# Recognizing a Proline Loop on a DUF2564 Protein

A proline sits in a short loop between two helices of the target, a DUF2564 domain-containing protein, offering its nonpolar ring to an antibody Fv. Every structure and binding effect described here is a computed prediction, and none has been measured.

Target sequence: MTTRYDSSLQSQNSVSQAQNAVEKLHNAVSSALSHPTGQMIEQAHNRLAHTEQAVRQAGLAENRQAVELAEEMLAEEKSRLASLTSEEGKSNS

Starting Fv: VH: QVQLVQSGAEVKKPGASVKVSCKASGYTFINYPITWVRQAPGQGLEWMGWIIPKLGKANYAQRLQGRVTMTTDTSTSTAYMELRSLRSDDTAVYYCARLVVRVSDFFNVLLDPWGQGTLVTVSS VL: DIQMTQSPSSLSASVGDRVTITCRASQSVNNYLNWYQQKPGKAPKLLISAASRLQSGVPSRFSGSGSGTDFTLTISSLQPDDFATYYCQQSYNSEVTFGQGTKLEIK

Predicted complex (target, then binder):
């Protein structure tokens, strides 16, 4: 059972918009992981920048639990996208 | 150091199949796609496709769809490319290359390093 | 498909010359454009990524520029070691394509 807001309740606030942005980011990151092209990677990073802004706006909201969930979901997607750029062995050990 | 080492040269008859191996070392194999590129004698580079070991998913060049299969064995850090129904115009050097995505100031999607190449000769 | 067209297909130049090789994409590839050098009998070697980022160990006489559809590779002062064929390659979409190559001969 989840306490996160349903995005169909637009009157709830900027937190619902941030959660929706994170879900769209998840889809874009998944596409880039399965099709690592410049186009998909660029789209995922553009979505990330948009989502970072949405989560920042939601950070002003009084519902701190929902804000923290959105921040955690954003951090997870950033980590997933970063996994495309795994550290190379450019330096010897 | 990061290395891709390919299997040796092959001579095939038309209609046969060939399977070229590409053994990776010096990096975490499942984190990087392996790309296959071929070069006919005196010609340019032709992309064949790539395989994503983590997902077990391959994308093939449209021209080769139906004749090519790319696989990996993660326990041996080895990628394979199989080309079926060989024709004389499949005579080429076949390369594997690691696909790397880097994000620093700008996004990079590049091929580095390359294997040494495998000559496949299809003689009628 | 994004077609990559290199110019010229071949050229001869003297040691010390400035050499420019161009690559044109049939549609925008933003900056997802790589340059490779291939010497006879050897695998291609990455020189430049993201249109202009020089790879480690590549001499500073090599440079790349451009974005969108028009790209250049420049060798500011040609050396004998630069005899090779040069390829551009786009990595923007799922059908990766290379230019047809530019063979550089040293006089």
């Amino acid at each position: 059972m989840t306490t996160r807001y349903d995005s169909s309740l637009q009157s709830q606030n900027s937190v619902s918009q941030a959660q929706n942005a994170v879900e769209k980011l998840h889809n874009a990151v998944s596409s880039a992981l399965s099709h690592p092209t410049g186009q998909m990677i660029e789209q995922a990073h553009n979505r990330l920048a948009h989502t970072e802004q949405a989560v920042r706006q939601a950070g002003l909201a009084e519902n701190r639990q929902a804000v923290e969930l959105a921040e955690e979901m954003l951090a997870e997607e950033k980590s997933r996208l970063a996994s495309l750029t795994s550290e190379e062995g450019k330096s010897n050990s | 150091q990061v290395q891709l080492v390919q299997s040796g040269a092959e001579v095939k008859k038309p209609g046969a199949s060939v399977k070229v191996s590409c053994k990776a070392s010096g990096y975490t194999f499942i984190n990087y796609p392996i790309t296959w590129v071929r070069q006919a004698p005196g010609q340019g580079l032709e992309w064949m496709g790539w395989i994503i070991p983590k997902l077990g998913k391959a994308n093939y060049a449209q021209r080769l769809q139906g004749r090519v299969t790319m696989t990996t064995d993660t326990s041996t850090s080895t990628a394979y490319m199989e080309l079926r129904s060989l024709r004389s115009d499949d005579t080429a050097v076949y390369y594997c290359a690691r696909l790397v995505v880097r994000v620093s100031d700008f996004f990079n999607v590049l091929l580095d390093p390359w294997g040494q190449g495998t000559l496949v000769t299809v003689s009628s | 498909d994004i077609q990559m067209t290199q110019s010229p297909s071949s050229l001869s130049a003297s040691v010390g010359d400035r050499v420019t090789i161009t690559c044109r994409a049939s549609q925008s590839v933003n900056n997802y454009l790589n340059w490779y050098q291939q010497k006879p009998g050897k695998a291609p070697k990455l020189l430049i990524s993201a249109a202009s980022r020089l790879q480690s160990g590549v001499p500073s006489r090599f440079s790349g520029s451009g974005s969108g559809t028009d790209f250049t590779l420049t060798i500011s002062s040609l050396q004998p070691d630069d005899f090779a064929t040069y390829y551009c390659q786009q990595s923007y979409n799922s059908e990766v394509t290379f230019g047809q190559g530019t063979k550089l001969e040293i006089k």

H: and L: mark the antibody's heavy and light chains, each numbered sequentially, and unprefixed residues belong to the target. The heavy chain meets the proline, P36, and a second stretch around T85, while the light chain meets the helix beginning at G38. Each mutant is compared with the working design, the best so far.

## L:S94→E

L:S94, in CDR-L3, only grazes T37. The predicted effect on affinity is beneficial, and the substitution is kept.

Glutamate lightly touches both H35 and T37, and L:Y32 gains packing against E42. The longer side chain may bring a hydrogen-bond acceptor within reach of the histidine, though such faint contacts leave the reason uncertain.

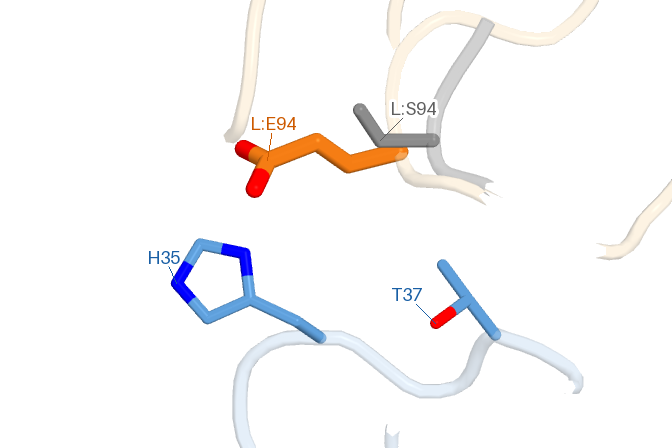
L:S94→E beside H35 and T37, with the old side chain gray, the new one orange and target residues blue. Each close-up shows one of several predicted models, with close polar atoms joined by dashes; the discussion ignores those that don't recur across predictions.

## H:P33→I

H:P33, in CDR-H1, brushes P36. Isoleucine here is expected to weaken the complex greatly.

No reliable binding pose emerges. Proline's ring restricts the backbone, so the bulkier isoleucine may alter the loop or crowd P36.

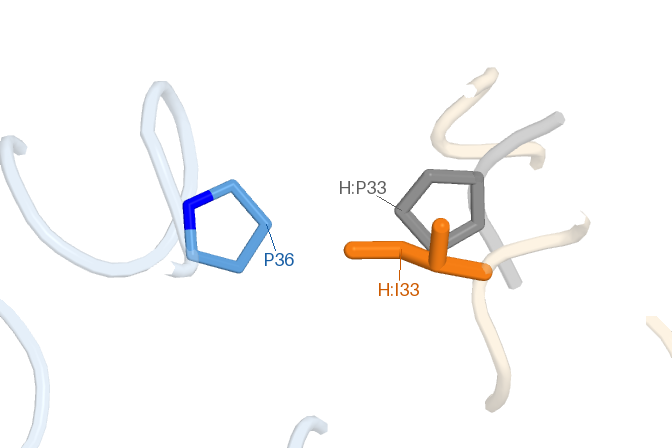
H:P33→I near P36.

## H:I52→F and H:R102→I

H:I52, in CDR-H2, packs against S34 and P36, while H:R102, in CDR-H3, has no stable target contact. The pair's binding outlook is likely very negative.

The mutant cannot be placed with confidence. It adds bulk beside the proline loop and removes a charge, and this result cannot separate those effects.

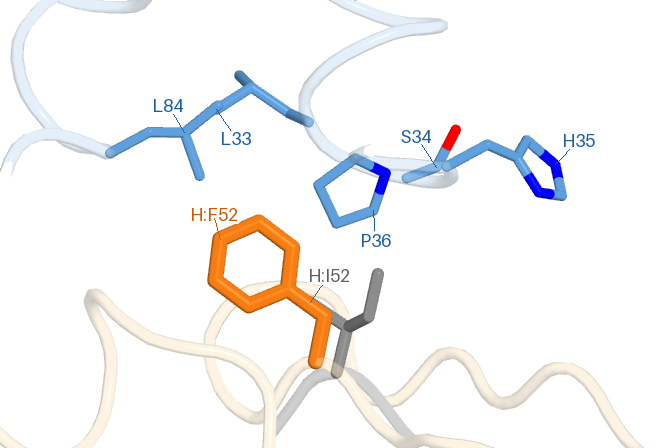
H:I52→F among L33, S34, H35, P36 and L84.

## H:L99→S and H:V103→L

In CDR-H3, H:L99 rests against P36 and H:V103 against T85. The predicted effect on affinity is strongly detrimental.

The binding geometry becomes uncertain. Serine withdraws nonpolar surface from the proline, and leucine changes the shape presented to T85. Either could be responsible.

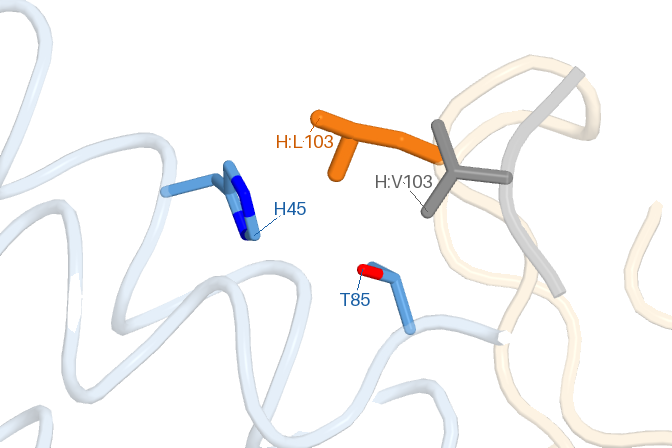
H:V103→L near H45 and T85.

## H:I52→F

Here phenylalanine alone replaces the isoleucine touching S34 and P36. The complex is expected to weaken.

The ring packs against L84 instead. H:V109 gains packing on T37 and L:Y92 a hydrogen bond to E42, but H:W50 loses its packing on T37. The ring apparently fits the original niche poorly, and the new contacts do not compensate.

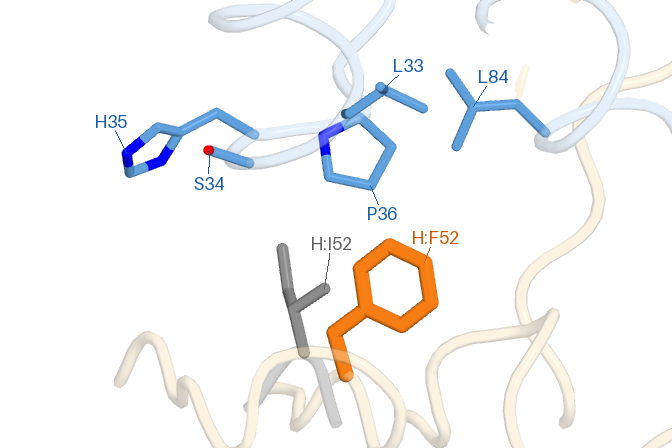
H:I52→F with L33, S34, H35, P36 and L84.

## H:N59→Y

In the working design, H:N59 of CDR-H2 hydrogen-bonds to H35 and the backbone of S34. For tyrosine, the predicted binding outlook is sharply negative.

No dependable pose is found. Asparagine's compact amide can both donate and accept hydrogen bonds, and tyrosine's hydroxyl probably lies too far out to replace it.

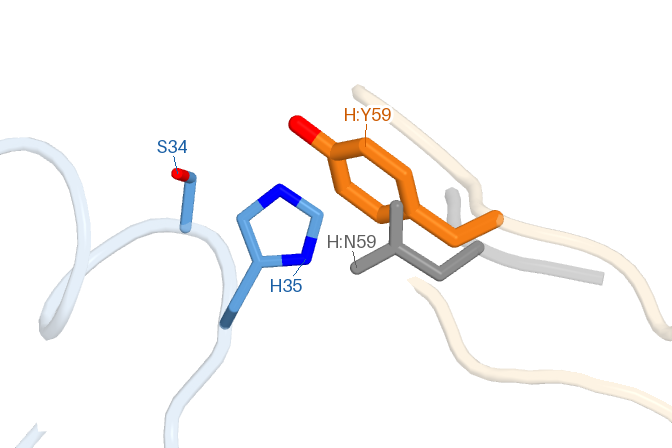
H:N59→Y overlaid on the earlier design's pose, beside S34 and H35.

## H:F107→W and L:Y92→D

H:F107, in CDR-H3, lies against I41 and H45. L:Y92, in CDR-L3, packs against G38 and Q39, and its backbone hydrogen-bonds to both and to T37. The predicted effect on affinity is severely detrimental.

The model settles on no convincing arrangement. Tryptophan may be too broad, or aspartate may sacrifice packing while bringing negative charge near E42.

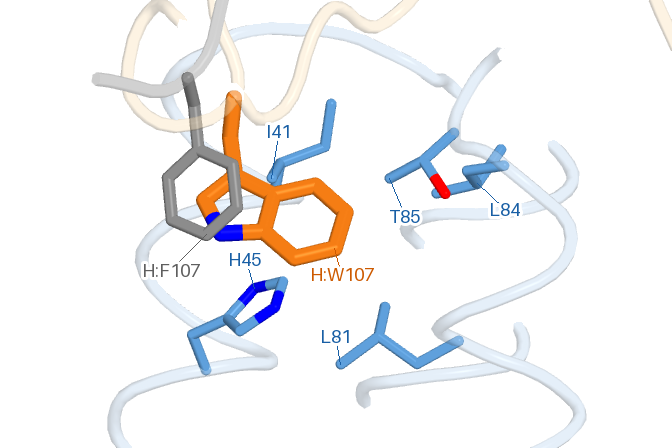
H:F107→W overlaid on the earlier design's pose, with I41, H45, L81, L84 and T85.

## H:I52→L

Leucine replaces its isomer against S34 and P36. This substitution is expected to weaken the complex.

The resulting pose is unreliable. Since size and hydrophobicity are preserved, shape seems to matter: isoleucine branches closer to the backbone than leucine does.

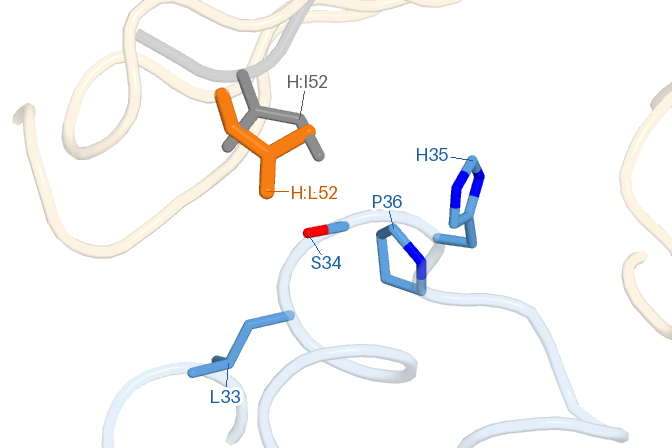
H:I52→L beside L33, S34, H35 and P36.

## H:W50→F and H:L99→I

H:W50, in CDR-H2, covers H35, P36 and T37, and H:L99 also touches P36. The predicted binding outlook is very poor.

No trustworthy complex is obtained. Both substitutions are conservative, but a smaller ring and a shifted branch may together loosen the pocket around the proline. Their separate costs are unknown.

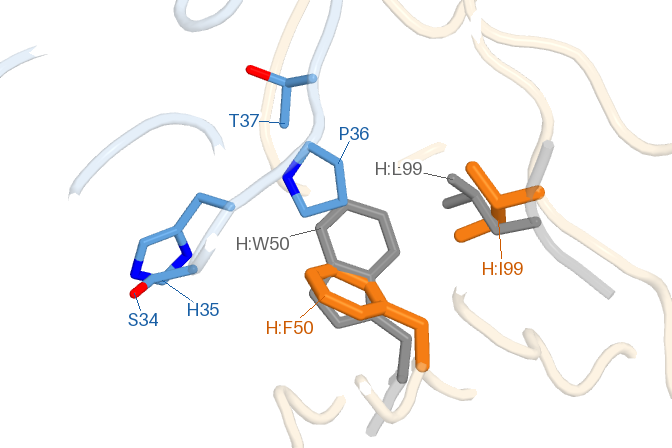
H:W50→F and H:L99→I around S34, H35, P36 and T37.

## H:I52→A and H:L55→F

These CDR-H2 residues both touch S34, and H:I52 also reaches P36. The predicted effect on affinity is heavily detrimental.

The mutant lacks a well-defined pose. Alanine may leave a gap that a ring elsewhere cannot fill, or the ring may itself crowd S34.

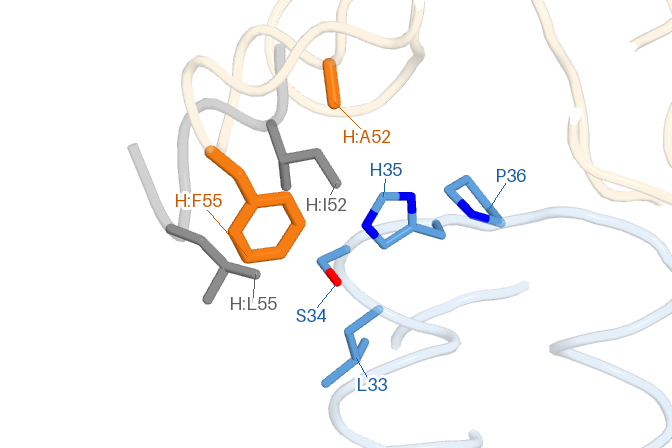
H:I52→A and H:L55→F near L33, S34, H35 and P36.

## H:V109→A

H:V109, in CDR-H3, makes only glancing contact with P36, T37, G38 and I41. Trimming it to alanine is expected to weaken the complex substantially.

Confidence in the pose is lost. Despite its light touch, valine may fill a central space or brace CDR-H3.

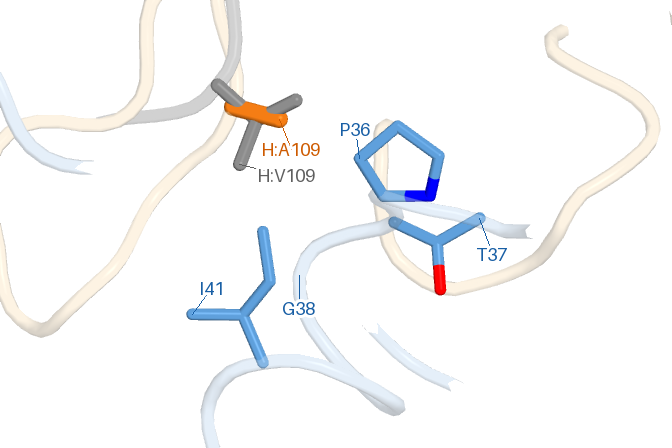
H:V109→A near P36, T37, G38 and I41.

## H:S104→G and H:F107→Y

H:S104, in CDR-H3, has no lasting target contact, while H:F107 packs against I41 and H45. The binding outlook is likely positive, and both substitutions join the working design.

Tyrosine preserves the packing and adds a hydrogen bond to H45, while glycine stays clear of the target. That bond is a plausible explanation, but glycine's backbone freedom could also help, so neither earns sole credit.

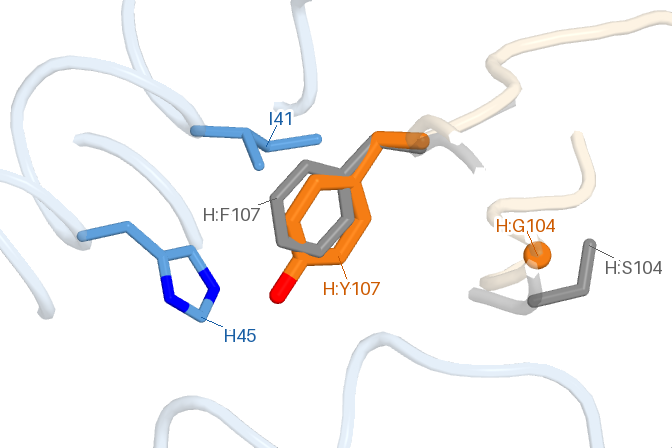
H:S104→G and H:F107→Y, with I41 and H45.

## H:I52→F with the revised CDR-H3

In the updated working design, H:I52 still contacts S34 and P36. The predicted effect of phenylalanine on affinity is detrimental.

This time the ring lies against L33. H:K57 gains packing on H35, but H:W50 again loses its packing on T37. That recurring loss suggests the ring disturbs its neighbor's fit.

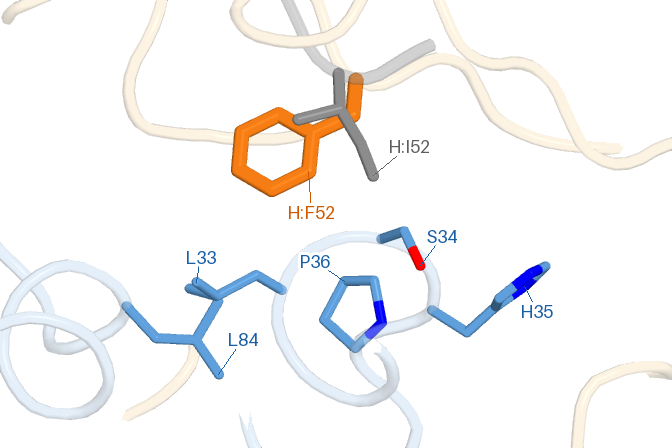
H:I52→F alongside L33, S34, H35, P36 and L84.

## L:S91→D

L:S91, in CDR-L3, forms a backbone-to-backbone hydrogen bond with G38. Aspartate is expected to weaken the complex severely.

That bond survives, but L:E94 loses the hydrogen bond and packing it makes with H35 in the working design. A poorly solvated charge, or repulsion within this acidic loop, may shift CDR-L3.

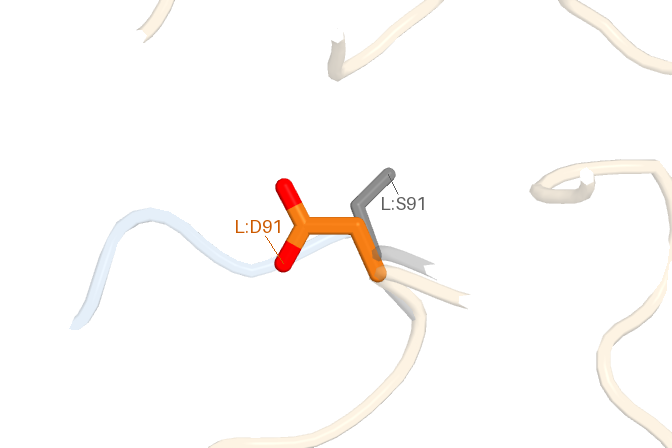
L:S91→D, with no target residue close enough to be drawn.

## L:E95→P

L:E95, in CDR-L3, makes no persistent target contact. The predicted binding outlook for proline is positive, and it is kept.

Proline does not engage the target either, and H:I52 loses its packing on P36, so the contacts do not explain the gain. Proline, common here in kappa light chains, may steady the loop.

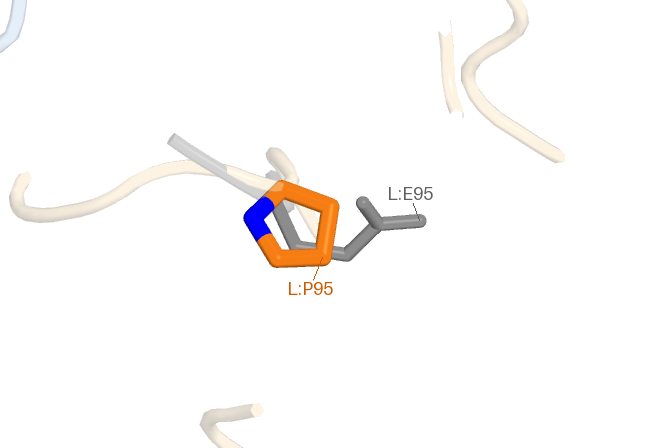
L:E95→P, with no target residue near enough to appear.

## The resulting design

The best design combines L:S94→E, H:S104→G, H:F107→Y and L:E95→P. It is predicted to bind far better than the start, with moderate confidence in its interface.

Final Fv: VH: QVQLVQSGAEVKKPGASVKVSCKASGYTFINYPITWVRQAPGQGLEWMGWIIPKLGKANYAQRLQGRVTMTTDTSTSTAYMELRSLRSDDTAVYYCARLVVRVGDFYNVLLDPWGQGTLVTVSS VL: DIQMTQSPSSLSASVGDRVTITCRASQSVNNYLNWYQQKPGKAPKLLISAASRLQSGVPSRFSGSGSGTDFTLTISSLQPDDFATYYCQQSYNEPVTFGQGTKLEIK

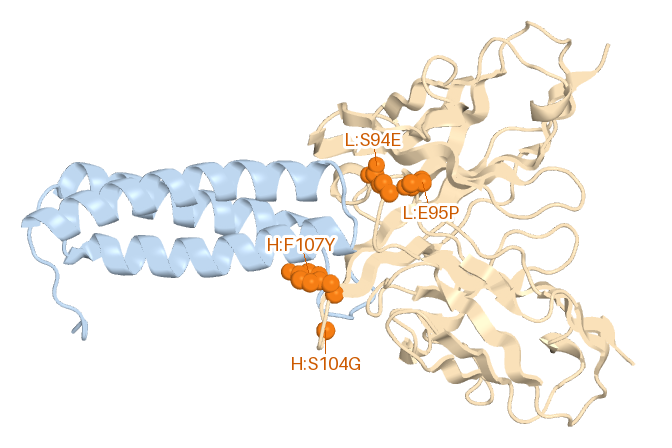
The final complex, with the target pale blue, the binder pale orange and side chains that differ from the start as orange spheres.

## What this target wants

The predictions favor a close-fitting nonpolar pocket for P36, with tryptophan at H:50, leucine at H:99, and H:P33 and H:V109 nearby. Beside it, S34 meets H:L55 and H:I52, where isoleucine outperforms both leucine and phenylalanine. The loop's polar groups suit a short amide at H:59, bonding to the S34 backbone, and glutamate at L:94, bonding to H35.

Along the helix, the favored design pairs the backbones of L:S91 and L:Y92 with G38, offers E42 hydrogen bonds from L:N30 and L:Y32, and sets tyrosine at H:107 against I41 and H45. H:V101 and H:V103 cover L84 and T85, and H:R102 forms a salt bridge with E87. Off the interface, it carries proline at L:95 and glycine at H:104.

The predictions disfavor extra bulk at H:33, H:52 or H:59, trimming H:109, and an acidic side chain at L:91. Around the proline, even conservative substitutions appear costly.